# A minibinder against a bacterial DUF1579 domain-containing protein

The starting design was a 64-residue minibinder modelled against a bacterial DUF1579 domain-containing protein. Its three helices and their loops rested against the target, its single strand paired with target strands on both sides, and its tail reached toward a group of aromatic residues.

Target sequence: MQKRLQGDTNWDVFGGTCEVRPILGGLGNVDDNVIGLPGGAYRAATLRTFDPATRQWSIWWLDGRNPATIDVPMRGAFEAGVGTFLCEDVFDGRDILVRFLWSRITERSARWEQAFSSDGGNTWEINWVMDFARQA

Starting binder sequence: SLEEKLRRAMKAALIAGRSAAEIYLEFPDVSEEVYQRVLKEYEKETFRVDPEVRTKRGPKPKGG

Predicted starting complex, target first:
């Protein structure tokens, strides 16, 4: 059994699929995901846009298990090859910050992680990691 | 060539959901005409990127 990544032994590890397509003449993209949860796979979609005037990104997540709603967008930017994106949300009745981090980006691979903070960004708990590899 | 470097950069950018327009800002010596030609090729791209996913058990995190 592998060592835990961030001090917690309660990680599930599984696969999925993601098909990505540019839209809006290259200002954005959309993906269509299968998230292969051990207890049952589900579908989700991500819409991403880049505003050249502000150099800001917006990222919207649509969970296929609740397709009538779309999440509050993540906002952020890439600097030095690392994308950092934030939003405010509510979890279990408490205000939190959500952080996405895109890193280790190559022509064929990338890492994405999500973290929550319940103390205004002083400490962060990573709770979702994806290591992407491009299919041939 | 600068055109091929742009093409490769745009293709790589899509894996992390980066926009072609953002990538073009890093290539100021490429004319708009060349950028538009490469962009037409890019707009035809659909490709598959498969994740290895790790999540903590318990309350489900927001994804994206």

All structures, and every verdict of stronger, weaker or unchanged binding, were computed rather than measured. Each step was compared with its parent, the best design up to that point. Residues belong to the binder unless identified as the target's.

## The loops and the paired strand

In step 1, for the R18Q/P61I variant, predicted binding stayed about the same. Q18 lay against target W57 and F78 as the arginine had, and added a backbone hydrogen bond to target N29. In the tail, I61 kept the proline's contact with target W128 but lost target N127. Neither substitution was kept.

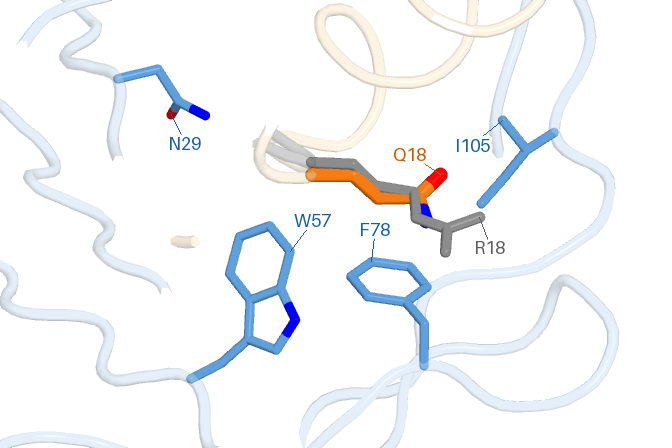
R18Q near target N29, W57 and F78, with the old side chain in gray, the new one in orange and target residues in blue. Each close-up shows one of several predicted models, with close polar atoms joined by dashes; a bond that most other predictions lack is treated as absent in the text.

Step 2 gave the R18F/D50A variant, which was predicted to bind worse and was dropped. In the parent, R18 had rested on target W57 and F78, while strand residue D50 had hydrogen-bonded to target Q135. Alanine has no polar group for such a bond, but the variant could not be placed reliably, so the cause remained open.

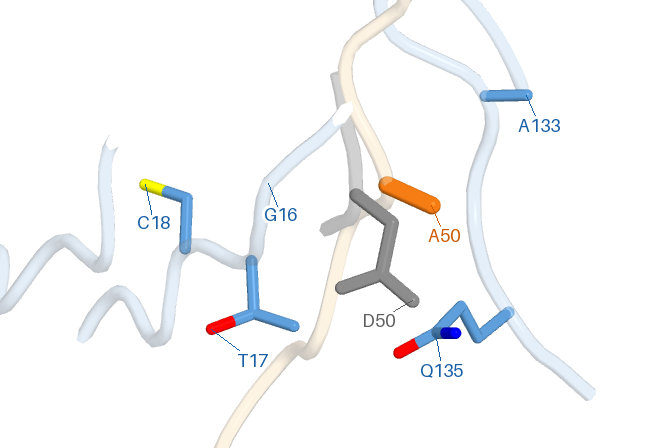
D50A near target T17, A133 and Q135.

Applied to the parent in step 3, E45Q was computed to be neutral. Just before the strand, E45 had only grazed target V20, R21 and P22. Q45 paired with the backbone of target V20 and hydrogen-bonded to target R134, but L14 and Y42 lost packing, possibly cancelling the gain. The parent stayed.

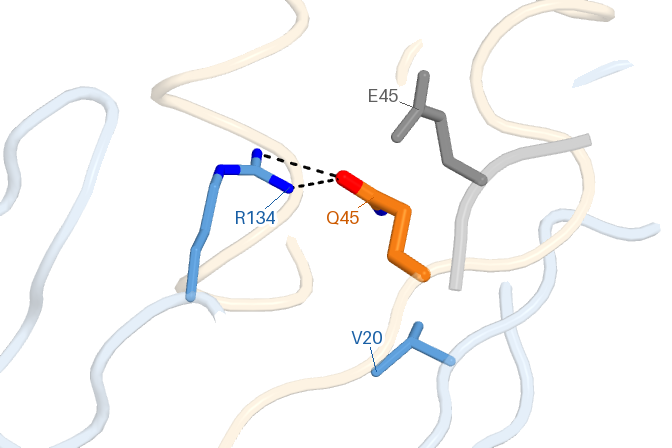
E45Q beside target V20 and R134.

With the binder carrying R48P and K56P in step 4, its affinity was expected to fall, and the pair was discarded. R48 had paired with the backbone of target Q135, and K56 with that of target N127 while forming a salt bridge to target E125. No dependable pose emerged. Proline lacks an amide hydrogen, so it may have disrupted pairing at either end of the strand.

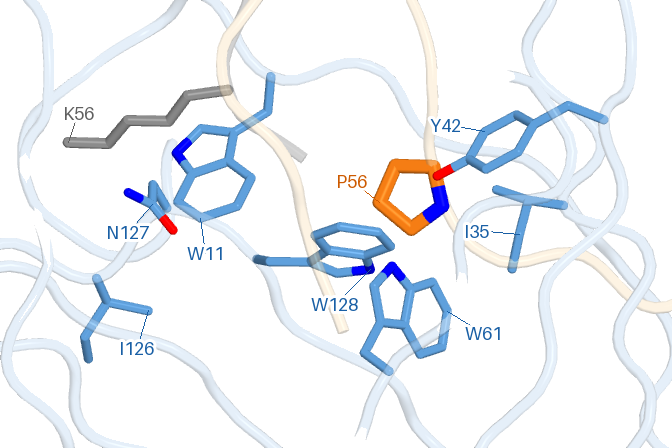
K56P near target W11, N127 and W128.

In step 5, for the F47P/V49S/K56R variant, modelled binding was essentially unchanged. P47 gave up the backbone bond to target V20, suggesting some slack at the start of the strand. S49 preserved the valine's contacts with target C18 and F132, and R56 preserved the charge and the salt bridge to target E125. The variant was not adopted.

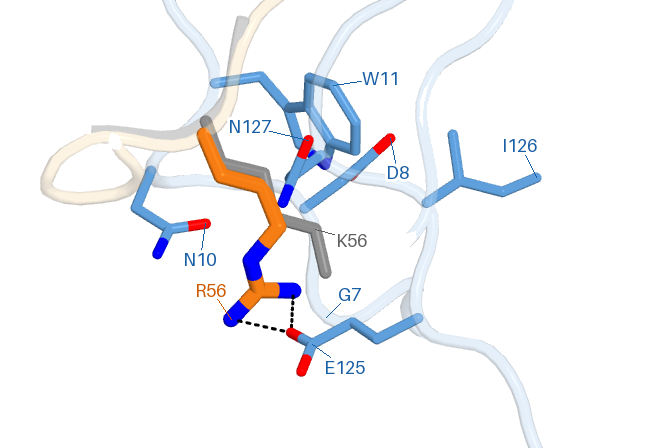
K56R near target W11, E125 and N127.

## The tail and the helical region

Step 6 gave the K62A variant, predicted to bind about as well as the parent. In the tail, K62 had touched target D71 and V98 and made a backbone hydrogen bond to target Q114. Alanine held no lasting contact, so those interactions appeared dispensable here. K62 remained.

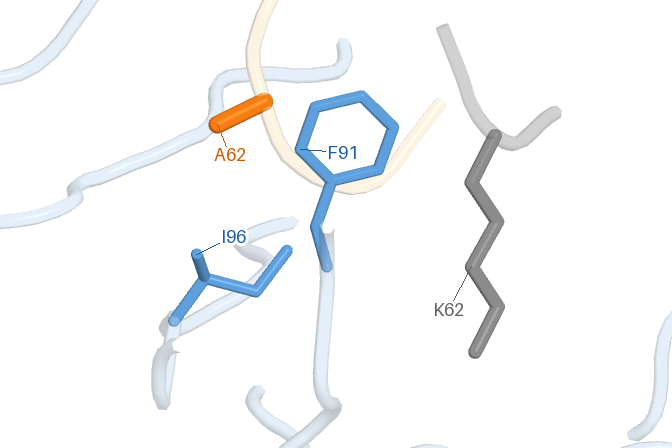
K62A with target F91 and I96.

Applied to the parent in step 7, I15K strongly disfavored predicted binding and was rejected. In the loop after the first helix, I15 had nestled against target R108, S109 and R134. The variant had no reliable pose, but a positive charge between two arginines was a plausible source of repulsion.

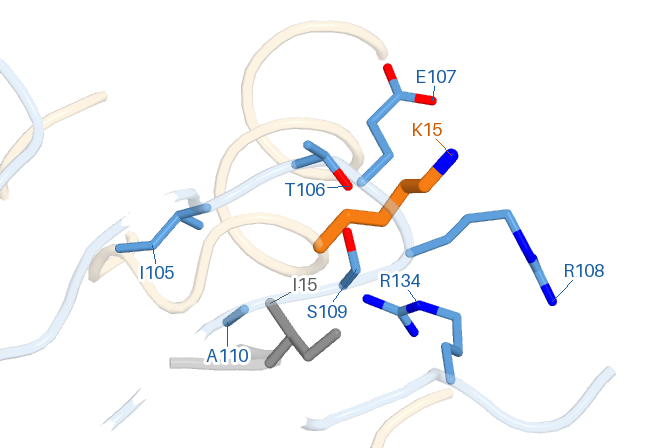
I15K near target R108, S109 and R134.

With A16M, D50L and G64W in step 8, the binder's affinity was expected to fall, and none was kept. Loop residue A16 had fitted against target W102 and I105, D50 had bonded to target Q135, and terminal G64 had skimmed target W61, F100 and W112. Crowding or a lost polar bond could have been responsible, but the binding geometry was too uncertain to tell.

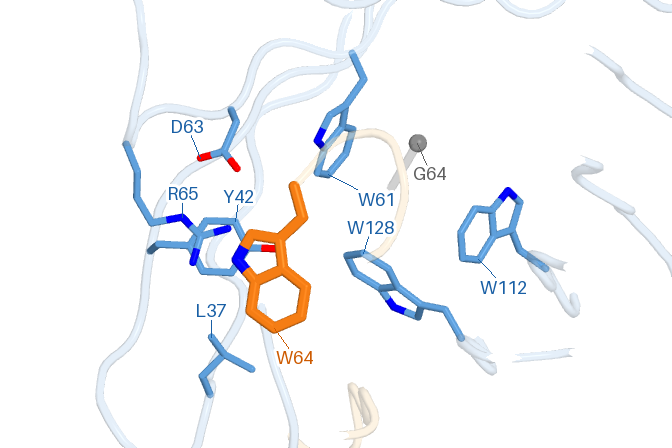
G64W near target W61, W112 and W128.

In step 9, for the E22L variant, computed binding remained about level. On the second helix, E22 had touched target F50 and hydrogen-bonded to target W57. Leucine retained only target F50, suggesting that nonpolar packing could serve about as well there. The parent was retained.

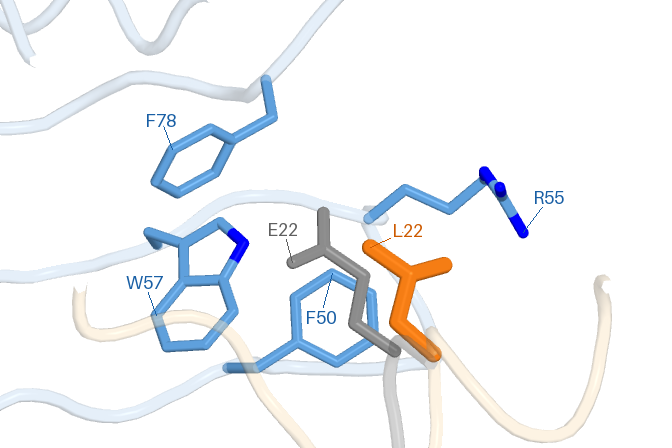
E22L near target F50, R55, W57 and F78.

## The start of the strand

Step 10 gave the R8K/F47R variant, which was predicted to bind about the same and was set aside. On the first helix, K8 sat closer to target E107 than the arginine had. R47 kept the backbone pairing with target V20 and the packing against target R134, but brought like charges together, perhaps offsetting new contacts in the tail.

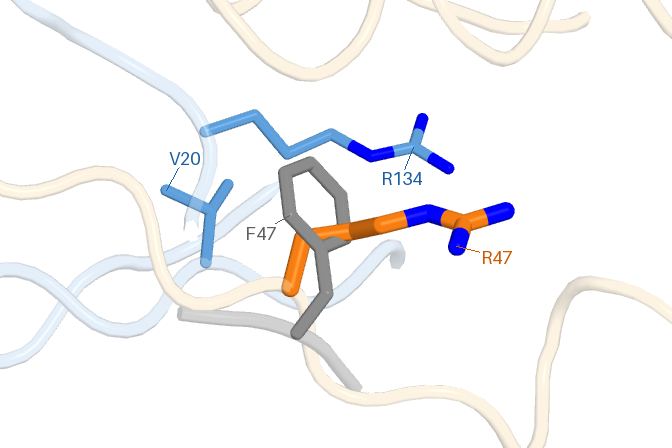
F47R beside target V20 and R134.

Applied to the parent in step 11, F47Q favored predicted binding, and this variant became the parent. Like phenylalanine, glutamine paired with target V20 and lay against target R134, so the local contacts did not explain the gain. A neutral polar side chain may have suited the neighboring arginine better. In the tail, P59 picked up target F116 and N127, and K62 reached target F100.

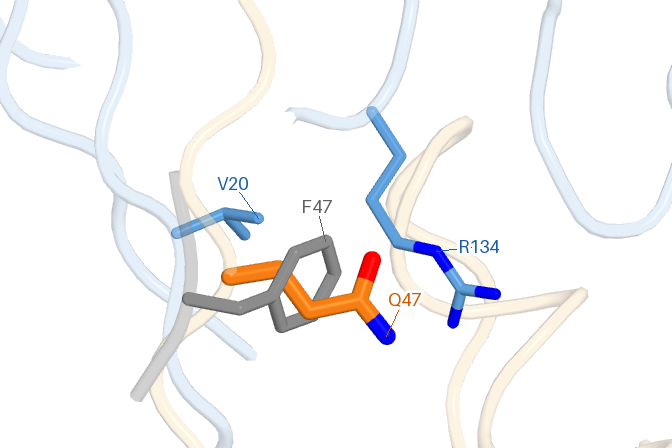
F47Q beside target V20 and R134.

## The third helix and the tail's tip

With L39N and K62F in step 12, the binder's affinity was expected to fall sharply, and both were rejected. L39, on the third helix, had covered target G25, while K62 in this parent formed salt bridges with target D71 and D89. The variant could not be positioned with confidence. Since K62A had been tolerated in the earlier parent, the bulky ring or the polar N39 may have mattered more than the lost charge.

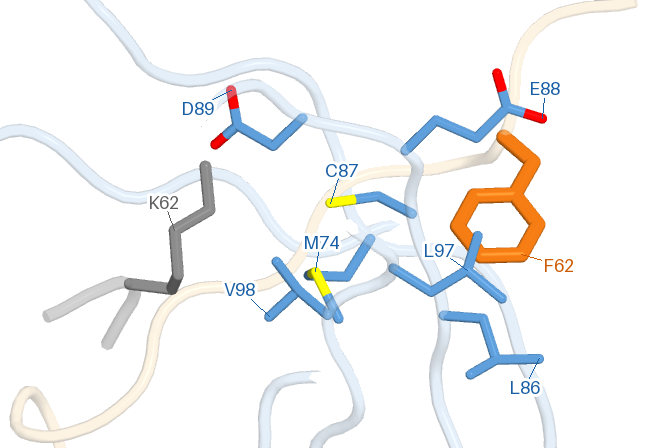
K62F near target M74, D89 and V98.

In step 13, for the G64N variant, predicted binding persisted largely unchanged. The glycine's backbone bonds to target R48 and W102 gave way to a hydrogen bond with target T46 and packing against target W61, W112 and M130. This looked like an even trade, and G64 stayed.

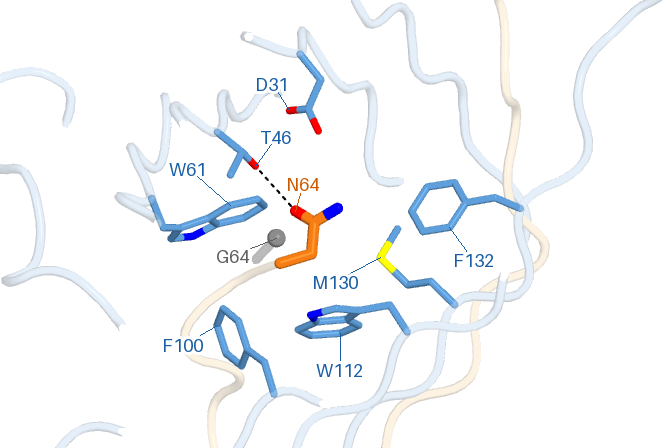
G64N near target T46, W61, W112 and M130.

## The strand and its flanking residues

Step 14 gave the P51M/K56R/R57K variant, which was predicted to bind better and became the parent. In mid-strand, M51 kept the proline's contacts with target G16, T17, M130 and F132 and extended to target C18 and N33. R56 behaved like the lysine before it, while K57 exchanged a backbone bond with target N10 for packing against target N10 and D12. The longer, flexible methionine plausibly filled its site better, although its contribution was not isolated.

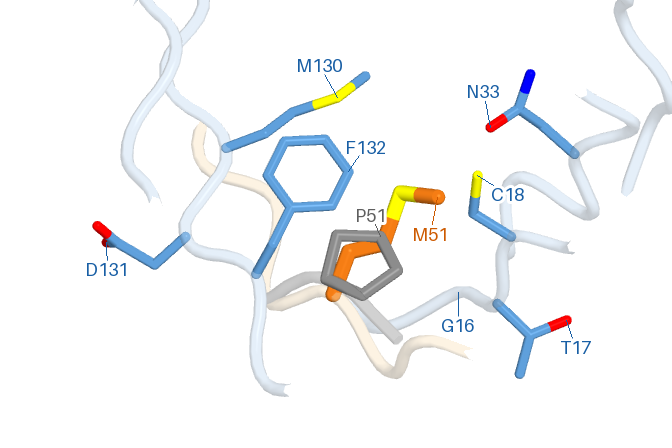
P51M among target C18, N33, M130 and F132.

Applied to the parent in step 15, K11L and T55S together favored modelled binding, and both were carried forward. On the first helix, K11 had brushed target R134, whereas L11 made no persistent contact. S55 kept the threonine's pairing with target D12 and packing against target F14 and W128. Removing a positive charge near the arginine may have helped, as may new contacts between P61 and target W61, but the contacts offered no clear explanation.

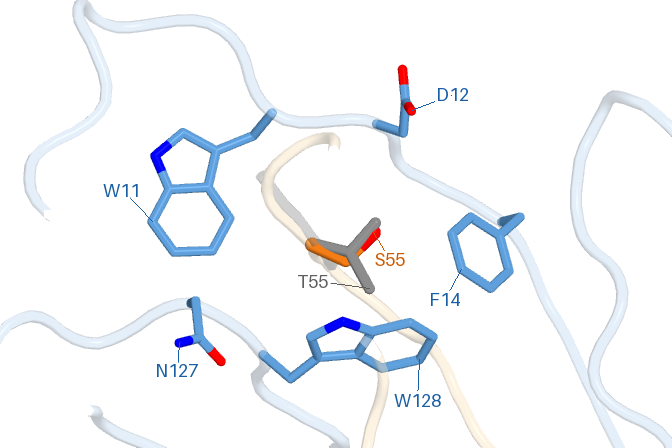
T55S near target D12, F14 and W128.

With Q47V, R48H and R56G in step 16, the binder's affinity was expected to fall, so the parent stood. V47 matched the glutamine's contacts, but H48 lost the salt bridge to target E19. G56 kept its backbone pairing while losing the packing against target W11 and N127. These losses, or the removal of the favorable Q47, could have accounted for the decline.

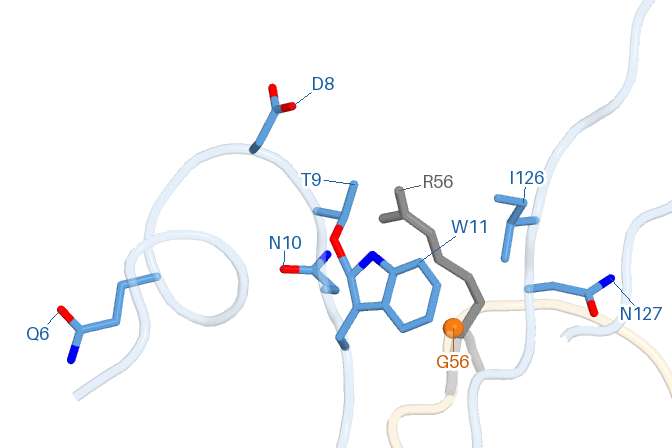
R56G near target W11 and N127.

## The first loop and the aromatic patch

In step 17, for the I15Y/G63W variant, predicted binding stayed about the same. I15 had touched target S109 and F132; Y15 hydrogen-bonded to the backbone of target T106 and S109 and lay against target R108 and R134. W63 packed among target W61, F100, W112 and W128, a patch the glycine had hardly reached. The added contact brought no clear benefit, perhaps because L14, E22 and Q47 lost packing, and neither substitution was kept.

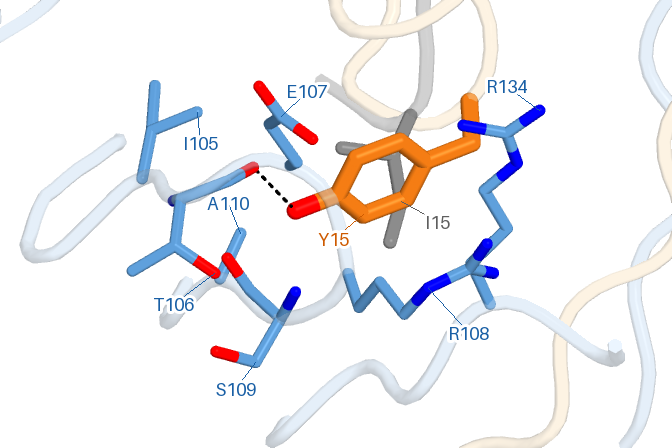
I15Y near target T106, R108, S109 and R134.

## The whole interface

The best design came from step 15 and carried K11L, F47Q, P51M, T55S, K56R and R57K. It was predicted to bind far better than the starting design, with a confidently modelled interface.

Final binder sequence: SLEEKLRRAMLAALIAGRSAAEIYLEFPDVSEEVYQRVLKEYEKETQRVDMEVRSRKGPKPKGG

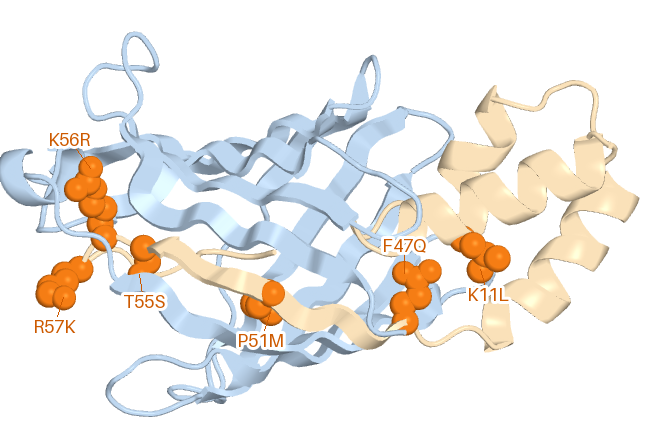
The final complex, with the target in pale blue, the binder in pale orange and side chains that differ from the start as orange spheres.

The predictions favored a strand at positions 47–55 whose backbone paired with the target on both sides. Glutamine suited position 47, the only gain traced to a single substitution. Nonpolar M51 and V53 covered target F14, M130 and F132 between them, and R56 supplied a long side chain against target W11. Basic R48, R54 and K57 met target E19, D131 and D12, respectively. In the helical region, the favored design kept nonpolar L14 and L39, an uncharged residue at 15 and a small one at 16.

The clearest thing to avoid was lysine at 15, beside the target's arginines. Evidence from combined substitutions also argued against prolines at 48 and 56, shortening those side chains, nonpolar replacements for D50, and pairing N39 with F62. Extra bulk at the tail's tip brought no predicted advantage.